# Reading a Minibinder Interface, One Mutation at a Time

The target is the conserved virulence factor B-like winged helix domain-containing protein from Flavobacteriaceae.

Target sequence: MVASSRLSKFLNNESVNFRVNEEVSLLVYRRSELGWDVVVNNMHRGLIFNSDVFQKIQVGDALQGFVKQIRPDKKLDIVLQPMGLKALEPAADQIFQALQEQGGFLKLNDSSSPEEIRSLLSMSKKTFKKAVGTLYKDKKITLEEDGIYMVTKTP

Starting binder sequence: SNIRINLVVMIRLALRALISGDDSIKDGYQLFKKVVKRLKKLRKKNKKEYKETIKELLDIIKEYQKEDLDEKQKKRIDKFEKKLEKMA

Co-folded model of the target and the binder:
Amino acid sequence: MVASSRLSKFLNNESVNFRVNEEVSLLVYRRSELGWDVVVNNMHRGLIFNSDVFQKIQVGDALQGFVKQIRPDKKLDIVLQPMGLKALEPAADQIFQALQEQGGFLKLNDSSSPEEIRSLLSMSKKTFKKAVGTLYKDKKITLEEDGIYMVTKTP
Amino acid sequence: SNIRINLVVMIRLALRALISGDDSIKDGYQLFKKVVKRLKKLRKKNKKEYKETIKELLDIIKEYQKEDLDEKQKKRIDKFEKKLEKMA
């Protein structure tokens, strides 16, 4: 295919200079066996692996995402949710919103099953425990034997 | 400006898909469908930019039509061109 070598080489990864977890704009342009091919910041090639997709996406979607890593071939691995500390911030907000919707109480604790946590909050038990820890340190919740309480009445 | 840049990237990807053939053709048509949808939104917002953007997209299609294409590739690309010309 002669056209692919001369006209279709408009994406350029030679000078990528992203930090891990840096927020980027995405255009989804192709479904493949490994996942979804994307254009990053209208300029670079990237890939979202199937295992990193937790939301419905389709070709033509314009999304925000985050750099997971830069491969040796300079292609970008992309995720749709922030990793590490940024993931905890959304998870902490999600727990706090659930508390508000449930009148300031959730029947969840360290003994709750991973399945129960995933069913109620759509997160892993590992993420849940970290997010609860953040909310507790920020004095936004208290931890009791029967569950989690939003701080609105008593320390 | 960001809408125009996105549309340029989308049309180039769609045309690349139509030239590559096989499974990529479906993605090319889906991308073009989104280009048309976004152009209609742009027309409502900024008629001058809409006309300039369509002209730029047609110029890009003409670039691809200059390549040594087979009859199937030519027909697929001609559909995009005709659609945009009707909208211009």

Every structure and every outcome below is computed by a structure prediction model; nothing here has been measured in the lab.

## S20E

Binding of the target by this binder after S20E is predicted to improve. Position 20 lies in helix 1 of the binder, where S20 has no steady contact with the target. E20 does only a little more, coming just within reach of the target's R30. The likely benefit is charge: a negative side chain now sits near a positive one, where serine offers only a small neutral group. The contact is slight, so this is a modest explanation. The template now carries E20.

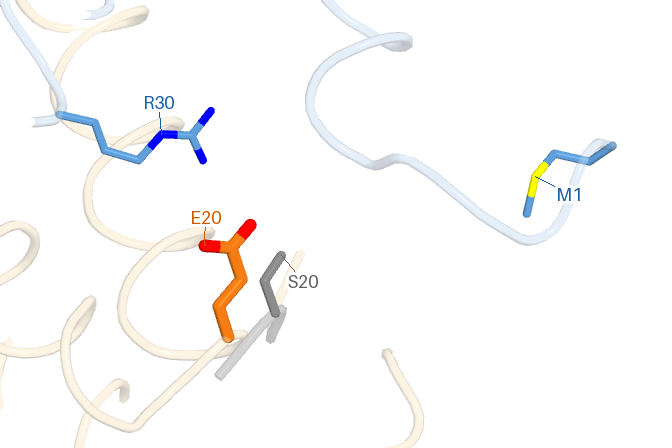
Close-up of S20E, with the old side chain in gray, the new one in orange and target residues M1 and R30 in blue. The close-ups each come from a single predicted structure, whose polar contacts are dashed; the text counts only contacts that most of the models share.

## R12W and E67D

Status of R12W with E67D: predicted affinity diminishes sharply versus the template. In the template, binder R12, in helix 1, lies against the target's F10, while binder E67, in a loop, forms a salt bridge with the target's R6. E67D keeps the negative charge on a shorter side chain; R12W swaps a flexible, charged chain for a bulky aromatic one. The model finds no placement of this design that it trusts, so the new contacts cannot be read. Nor can the loss be assigned to either mutation. The template keeps R12 and E67.

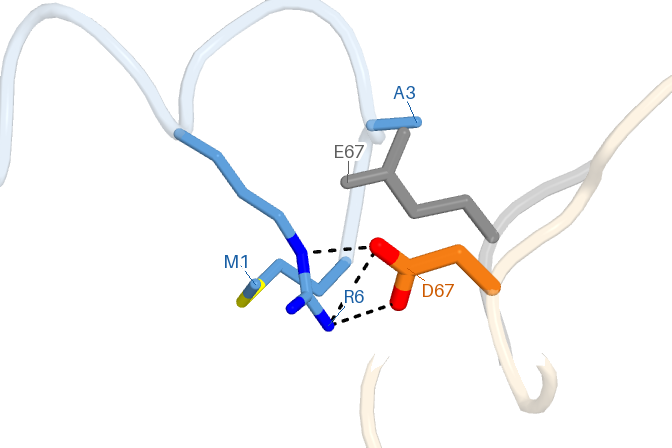
Close-up of E67D, with target residues M1, A3 and R6.

## R12Y

Scored the R12Y variant; predicted verdict: strongly detrimental. This design tests position 12 by itself. R12 rests on the target's F10, but Y12 leans on the target's L7 instead. Elsewhere, binder Y64 gains a hydrogen bond to the backbone of the target's A3 and also touches that residue. Against this, binder V9 loses its contact with N42, and binder R16 comes near the target's R45, a pairing of like charges. The contacts show a rearranged interface but do not fully explain so large a drop. R12 stays in the template.

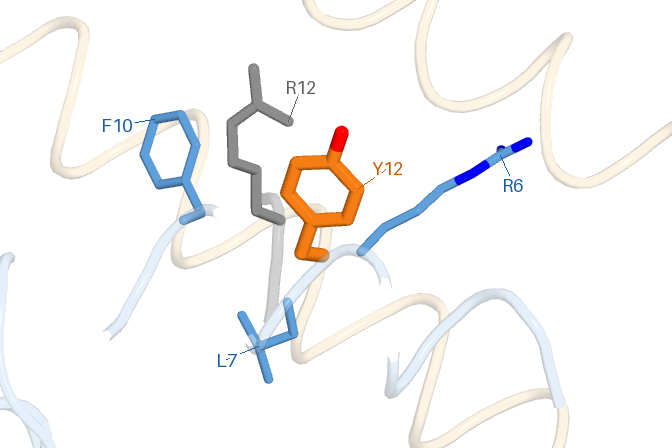
Close-up of R12Y, with target residues R6, L7 and F10.

## K34R

Binding is evaluated for K34R, which neither helps nor hurts it in the prediction. K34 sits in helix 2, where it touches the target's G60 and forms a salt bridge with D61. R34 does exactly the same. The simplest inference is that D61 calls for a long, positively charged partner, and lysine and arginine both qualify. With nothing gained, the template keeps K34.

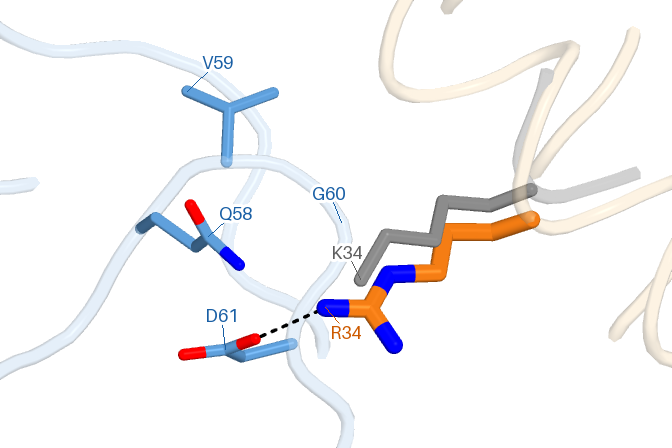
Close-up of K34R, with target residues Q58, V59, G60 and D61.

## V9T and D27S

Predicted engagement of the target by the variant with V9T and D27S wanes. In helix 1, binder V9 lies against the target's V39 and N42. T9 keeps V39, gives up N42 and picks up L27. In helix 2, binder D27 contacts the target's V59; S27 makes only glancing contact with Y29, R30, R31 and V59. Binder R38 gains a hydrogen bond to the backbone of G60, yet the design still falls behind. Both mutations may contribute: threonine is more polar than valine beside a nonpolar surface, and serine lacks aspartate's charge near target arginines. The pair does not separate them, and the template keeps V9 and D27.

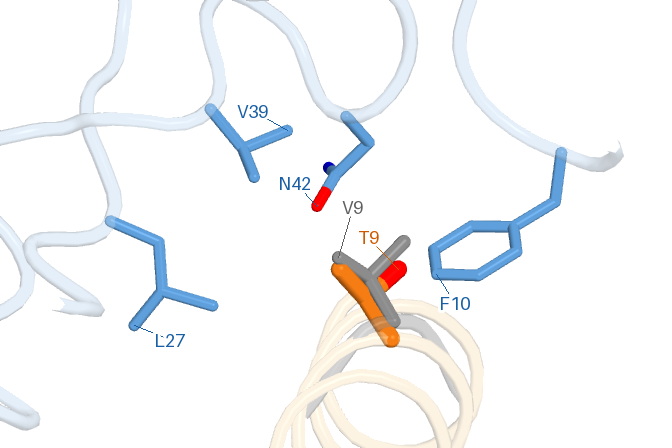
Close-up of V9T, with target residues F10, L27, V39 and N42.

## L13F and R16Y

Introducing L13F and R16Y into the binder sharply lowers its predicted affinity for the target. Both positions are in helix 1. L13 nestles among the target's F10, Y29 and V39. F13 holds on to Y29 and V39 and reaches L7 and L11, but it loses F10. R16 touches the target's R6 and L7, while Y16 keeps only L7. The count of neighbors at position 13 does not fall, so contact alone is a poor guide here. Perhaps the larger ring fits less well than leucine, but R16Y could equally be responsible. The template retains L13 and R16.

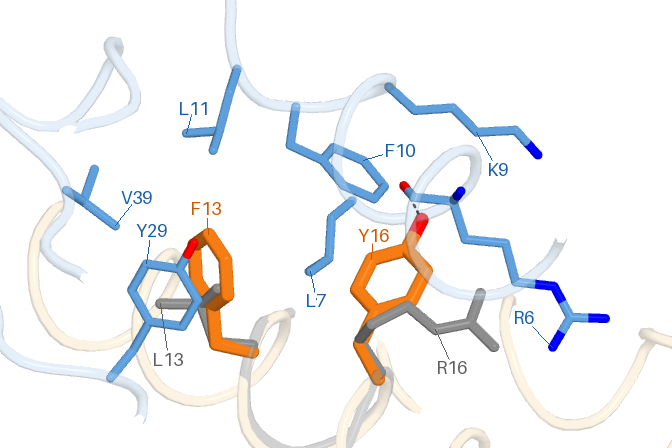
Close-up of L13F and R16Y, with target residues R6, L7, K9, F10, L11, Y29 and V39.

## N2F and N6T

Binding of the target by this binder after N2F and N6T is predicted to improve. These positions lie near the start of helix 1. N2 has no steady partner on the target, whereas F2 settles against S25 and N42. N6 only brushes N42, whereas T6 forms a hydrogen bond with it. A reasonable inference is that the aromatic ring adds contact surface where there was none, while threonine's small polar group suits N42. Since the mutations arrive together, their shares remain unknown. The template now carries F2 and T6 along with E20.

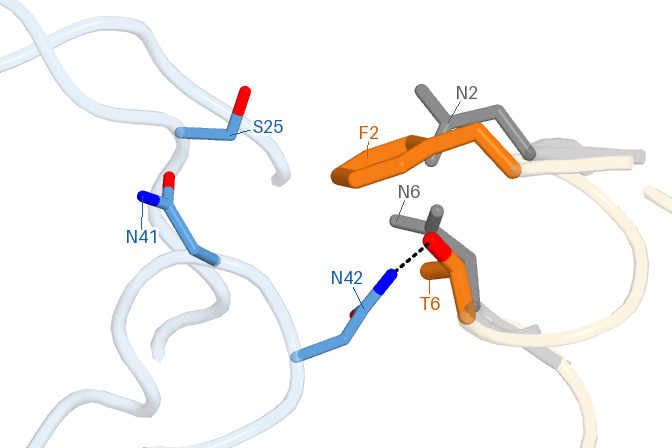
Close-up of N2F and N6T, with target residues S25, N41 and N42.

## R12F and R16N

Status of R12F with R16N: predicted affinity is retained from the template. In helix 1, F12 keeps R12's contact with the target's F10 and adds R6 and L7. R16 touches R6 and L7 but also places its positive charge near that of R6; N16 removes the clash of charges and contacts S4 instead. Around them, binder F2 gains N41 and a hydrogen bond from its own backbone to N42. Binder V9 trades N42 for F10, and binder L13 loses F10. These gains and losses plausibly offset one another, with relief of like charges among the gains. The template stays with R12 and R16.

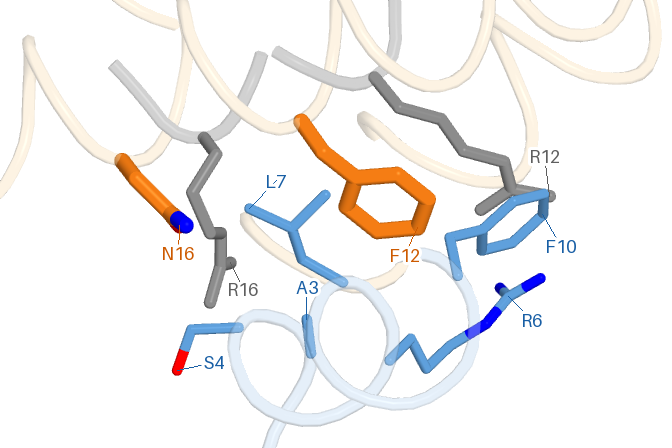
Close-up of R16N and R12F, with target residues A3, S4, R6, L7 and F10.

## M10F and E20Q

Scored the variant with M10F and E20Q; predicted verdict: strongly detrimental. M10, in helix 1, lies against the target's L27. E20, in the same helix, makes light contact with A3 and R30. M10F replaces a flexible nonpolar chain with a rigid ring, and E20Q removes a negative charge while keeping a similar size. The model cannot place this design convincingly, so there are no new contacts to interpret. Loss of charge near R30 is one possible cause and a poorer fit at position 10 is another. M10 and E20 remain in the template.

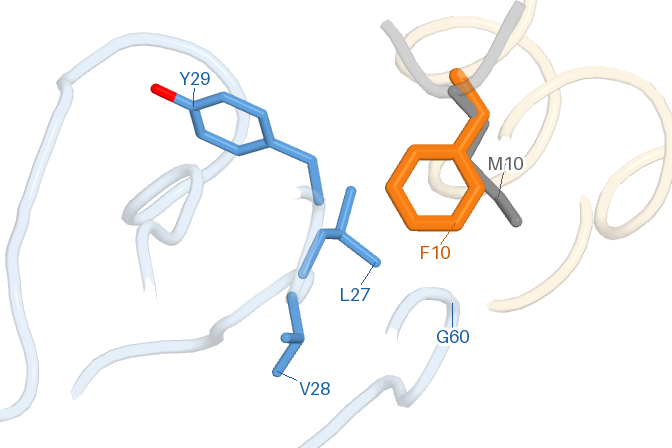
Close-up of M10F, with target residues L27, V28, Y29 and G60.

## R12F

Binding is evaluated for R12F, which hurts it badly in the prediction. Here the phenylalanine at position 12 stands without R16N. F12 still touches the target's F10 and adds L7. Binder V9 also gains F10, and binder R16 no longer sits so close to the like charge of R6. On contacts alone this looks respectable, and they do not explain the result. The comparison is still instructive: the same F12 holds level when N16 accompanies it, so the effect of a mutation can depend on its neighbor. The template keeps R12.

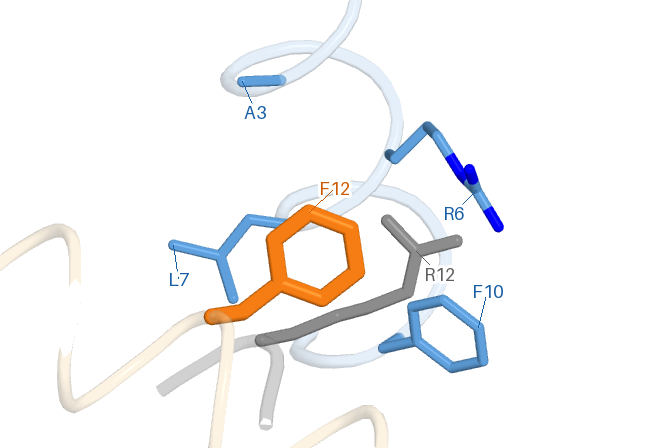
Close-up of R12F, with target residues A3, R6, L7 and F10.

## I5M and S24Y

Predicted engagement of the target by the variant with I5M and S24Y intensifies. In helix 1, I5 and M5 make the same contact, with the target's N42. The larger change is in helix 2, where S24 has no steady partner. Y24 lies against R6, L7 and R30 and its side chain forms a hydrogen bond to the backbone of A3. Binder F2 also gains N41, V9 gains F10 and L13 gains L7, while R16 moves away from R6. The inference is that tyrosine supplies both a broad aromatic surface and a polar group where serine reaches nothing. The contacts point toward Y24, though M5 is not tested apart from it. Both enter the template, joining F2, T6 and E20.

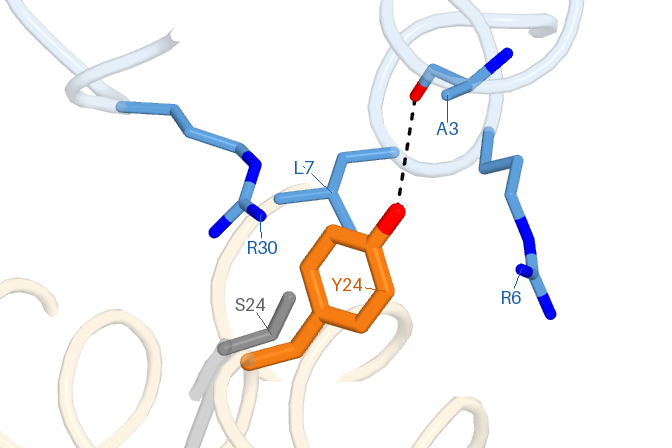
Close-up of S24Y, with target residues A3, R6, L7 and R30.

## T6F and R12K

Introducing T6F and R12K into the binder sharply lowers its predicted affinity for the target. In helix 1, T6 holds a hydrogen bond to the target's N42. F6 abandons it and lies against L27 and A62. K12 keeps the contact with F10 that R12 makes. Losses spread further: binder F2 gives up S25 and N41, and binder A17 gives up L7. The bulky, nonpolar F6 probably disturbs a spot that suits a small polar residue, but this design alone does not clear R12K. The template keeps T6 and R12.

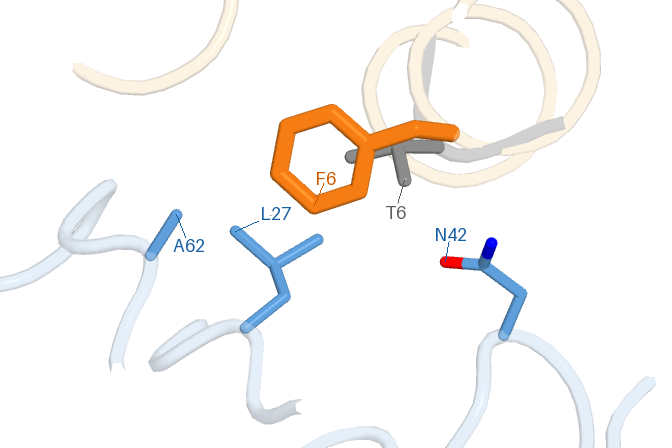
Close-up of T6F, with target residues L27, N42 and A62.

## T6F and K48R

Binding of the target by this binder after T6F and K48R is predicted to deteriorate sharply. T6 again starts from its hydrogen bond to the target's N42. K48, in helix 3, has no steady contact with the target, and K48R preserves its positive charge. No dependable placement emerges for this design, so the fate of either side chain at the interface is unknown. F6 is the likelier source of trouble, because it replaces a residue that engages the target, but that is an inference. T6 and K48 stay in the template.

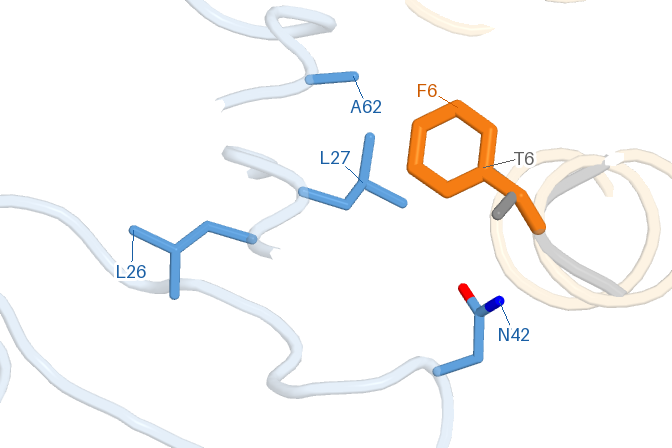
Close-up of T6F, with the variant laid onto the earlier design's pose and target residues L26, L27, N42 and A62.

## R12K

Status of R12K: predicted affinity is retained from the template. K12 keeps the contact with the target's F10, as R12 does. Both side chains are long, flexible and positively charged, which plausibly explains why they are interchangeable here. The result also sharpens an earlier one: since R12K alone costs nothing, the sharp loss seen with T6F and R12K most likely comes from T6F. The template nevertheless keeps R12.

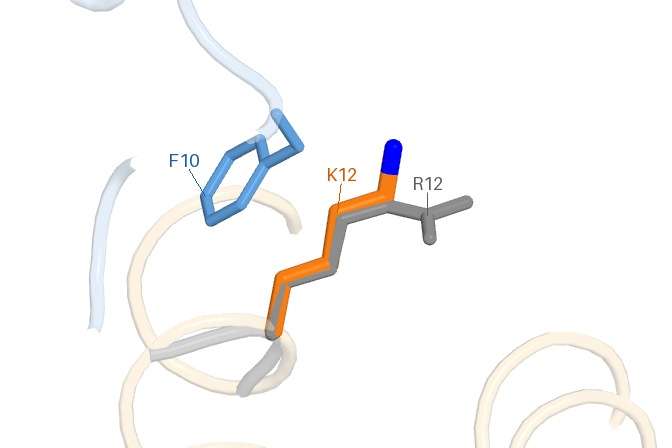
Close-up of R12K, with target residue F10.

## R16Q and L31F

Scored the variant with R16Q and L31F; predicted verdict: detrimental. In helix 1, R16 touches the target's L7, while Q16 switches to R6. In helix 2, L31 sits against Y29 and V59; F31 keeps both and adds V28 and G60. Binder T6 gains L27, L13 gains V39 and E20 gains A3. In exchange, F2 loses N41, V9 loses F10 and L13 loses L7. The lost nonpolar contacts around F10 and L7 may outweigh the extra reach of F31, but the two mutations cannot be separated. The template keeps R16 and L31.

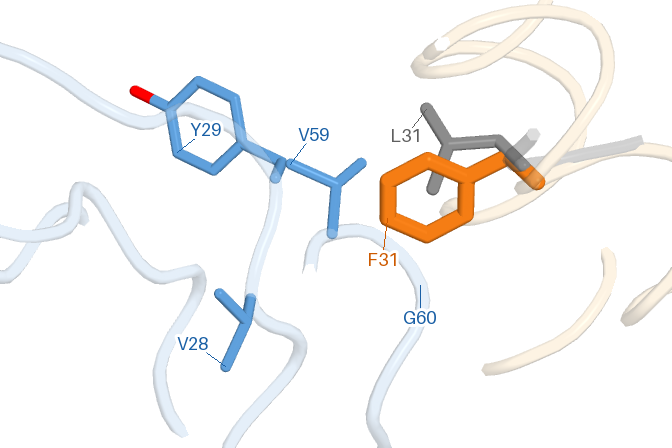
Close-up of L31F, with target residues V28, Y29, V59 and G60.

## M5I and L13N

Binding is evaluated for M5I and L13N, which together hurt it badly in the prediction. Both sit in helix 1. M5 touches the target's N42, and M5I restores the residue found in the starting binder. L13 lies among L7, S8, F10 and Y29, and L13N puts a polar amide into that largely nonpolar setting. The model gives no reliable placement, so the contacts are silent. The mismatch in polarity makes L13N the stronger suspect, without proving it. M5 and L13 remain in the template.

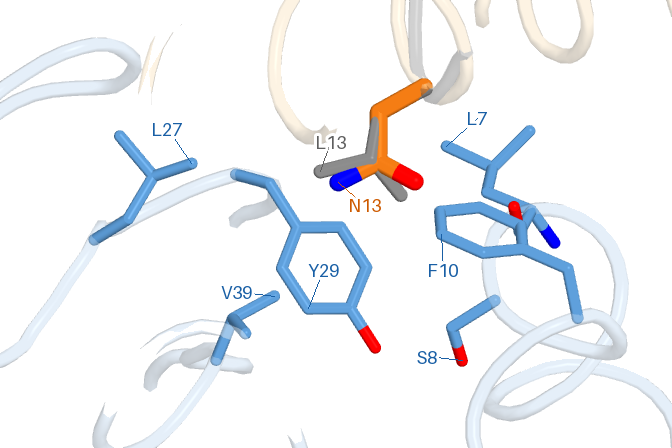
Close-up of L13N, with the variant laid onto the earlier design's pose and target residues L7, S8, F10, L27, Y29 and V39.

## R16V and L31Y

Predicted engagement of the target by the variant with R16V and L31Y persists essentially unchanged. V16 keeps R16's contact with the target's L7 and adds R6. Y31 keeps Y29 and V59, adds V28 and G60, and its side chain forms a hydrogen bond to the backbone of V28. Elsewhere, T6 gains L27, L13 gains V39 and I19 gains R6, while F2 loses N41, V9 loses F10 and L13 loses L7. The new contacts, including tyrosine's polar one, plausibly offset the losses. The template keeps R16 and L31.

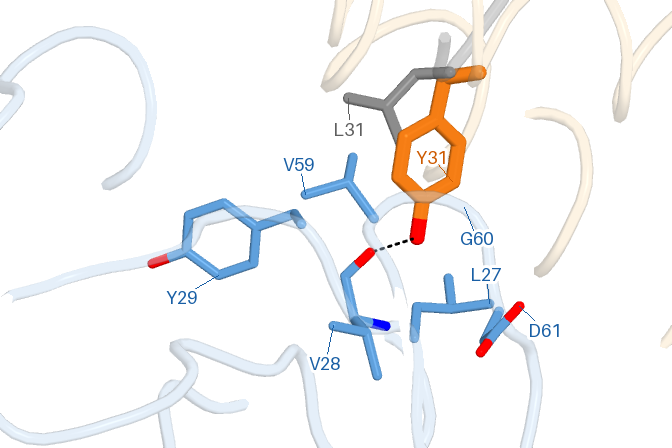
Close-up of L31Y, with target residues L27, V28, Y29, V59, G60 and D61.

## The final design

The best design overall is the template that emerged from I5M and S24Y. It differs from the starting binder by N2F, I5M, N6T, S20E and S24Y, and its predicted binding is far better than the start's.

Final binder sequence: SFIRMTLVVMIRLALRALIEGDDYIKDGYQLFKKVVKRLKKLRKKNKKEYKETIKELLDIIKEYQKEDLDEKQKKRIDKFEKKLEKMA

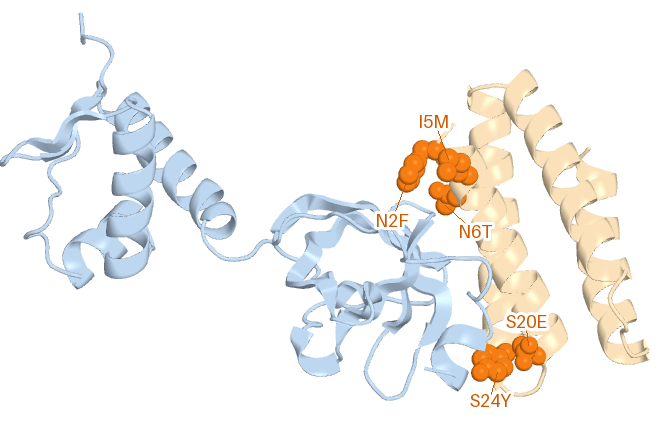
The whole final complex, with the target in pale blue, the binder in pale orange and the side chains that differ from the start as orange spheres.

## What this target wants from a binder

The predictions favor a helix 1 that presents a mostly nonpolar face. V9, M10 and L13 cover the target's F10, L27, V39, Y29 and L7. Position 13 favors leucine: designs with phenylalanine or asparagine there fare far worse, though each carries a second mutation. Substitutions at 9 and 10 also come only in losing pairs, so the case for valine and methionine is suggestive.

Near N42, position 6 favors a small side chain that can form a hydrogen bond. Phenylalanine there is the clearest thing to avoid, failing in two different pairings. An aromatic residue at position 2 appears useful beside S25, N41 and N42, though it was tested only alongside N6T.

Charge matters around the edges. K34 pairs with D61, and arginine serves equally well. Position 12 accepts lysine or arginine; an aromatic residue there is risky, although phenylalanine holds level when R16N comes with it. Glutamate at 20 improves on serine, and in the final model it forms a salt bridge with R6. D23 and D27 do the same with R30, which suggests keeping negative charge near the target's arginines.

In helix 2, position 24 favors tyrosine, which spans R6, L7 and R30 and bonds to the backbone of A3, with the caveat that I5M came with it. Position 31 works with leucine, and tyrosine holds level when paired with R16V. The broadest lesson is that more contacts do not guarantee a better prediction: fit, charge and neighboring residues count too.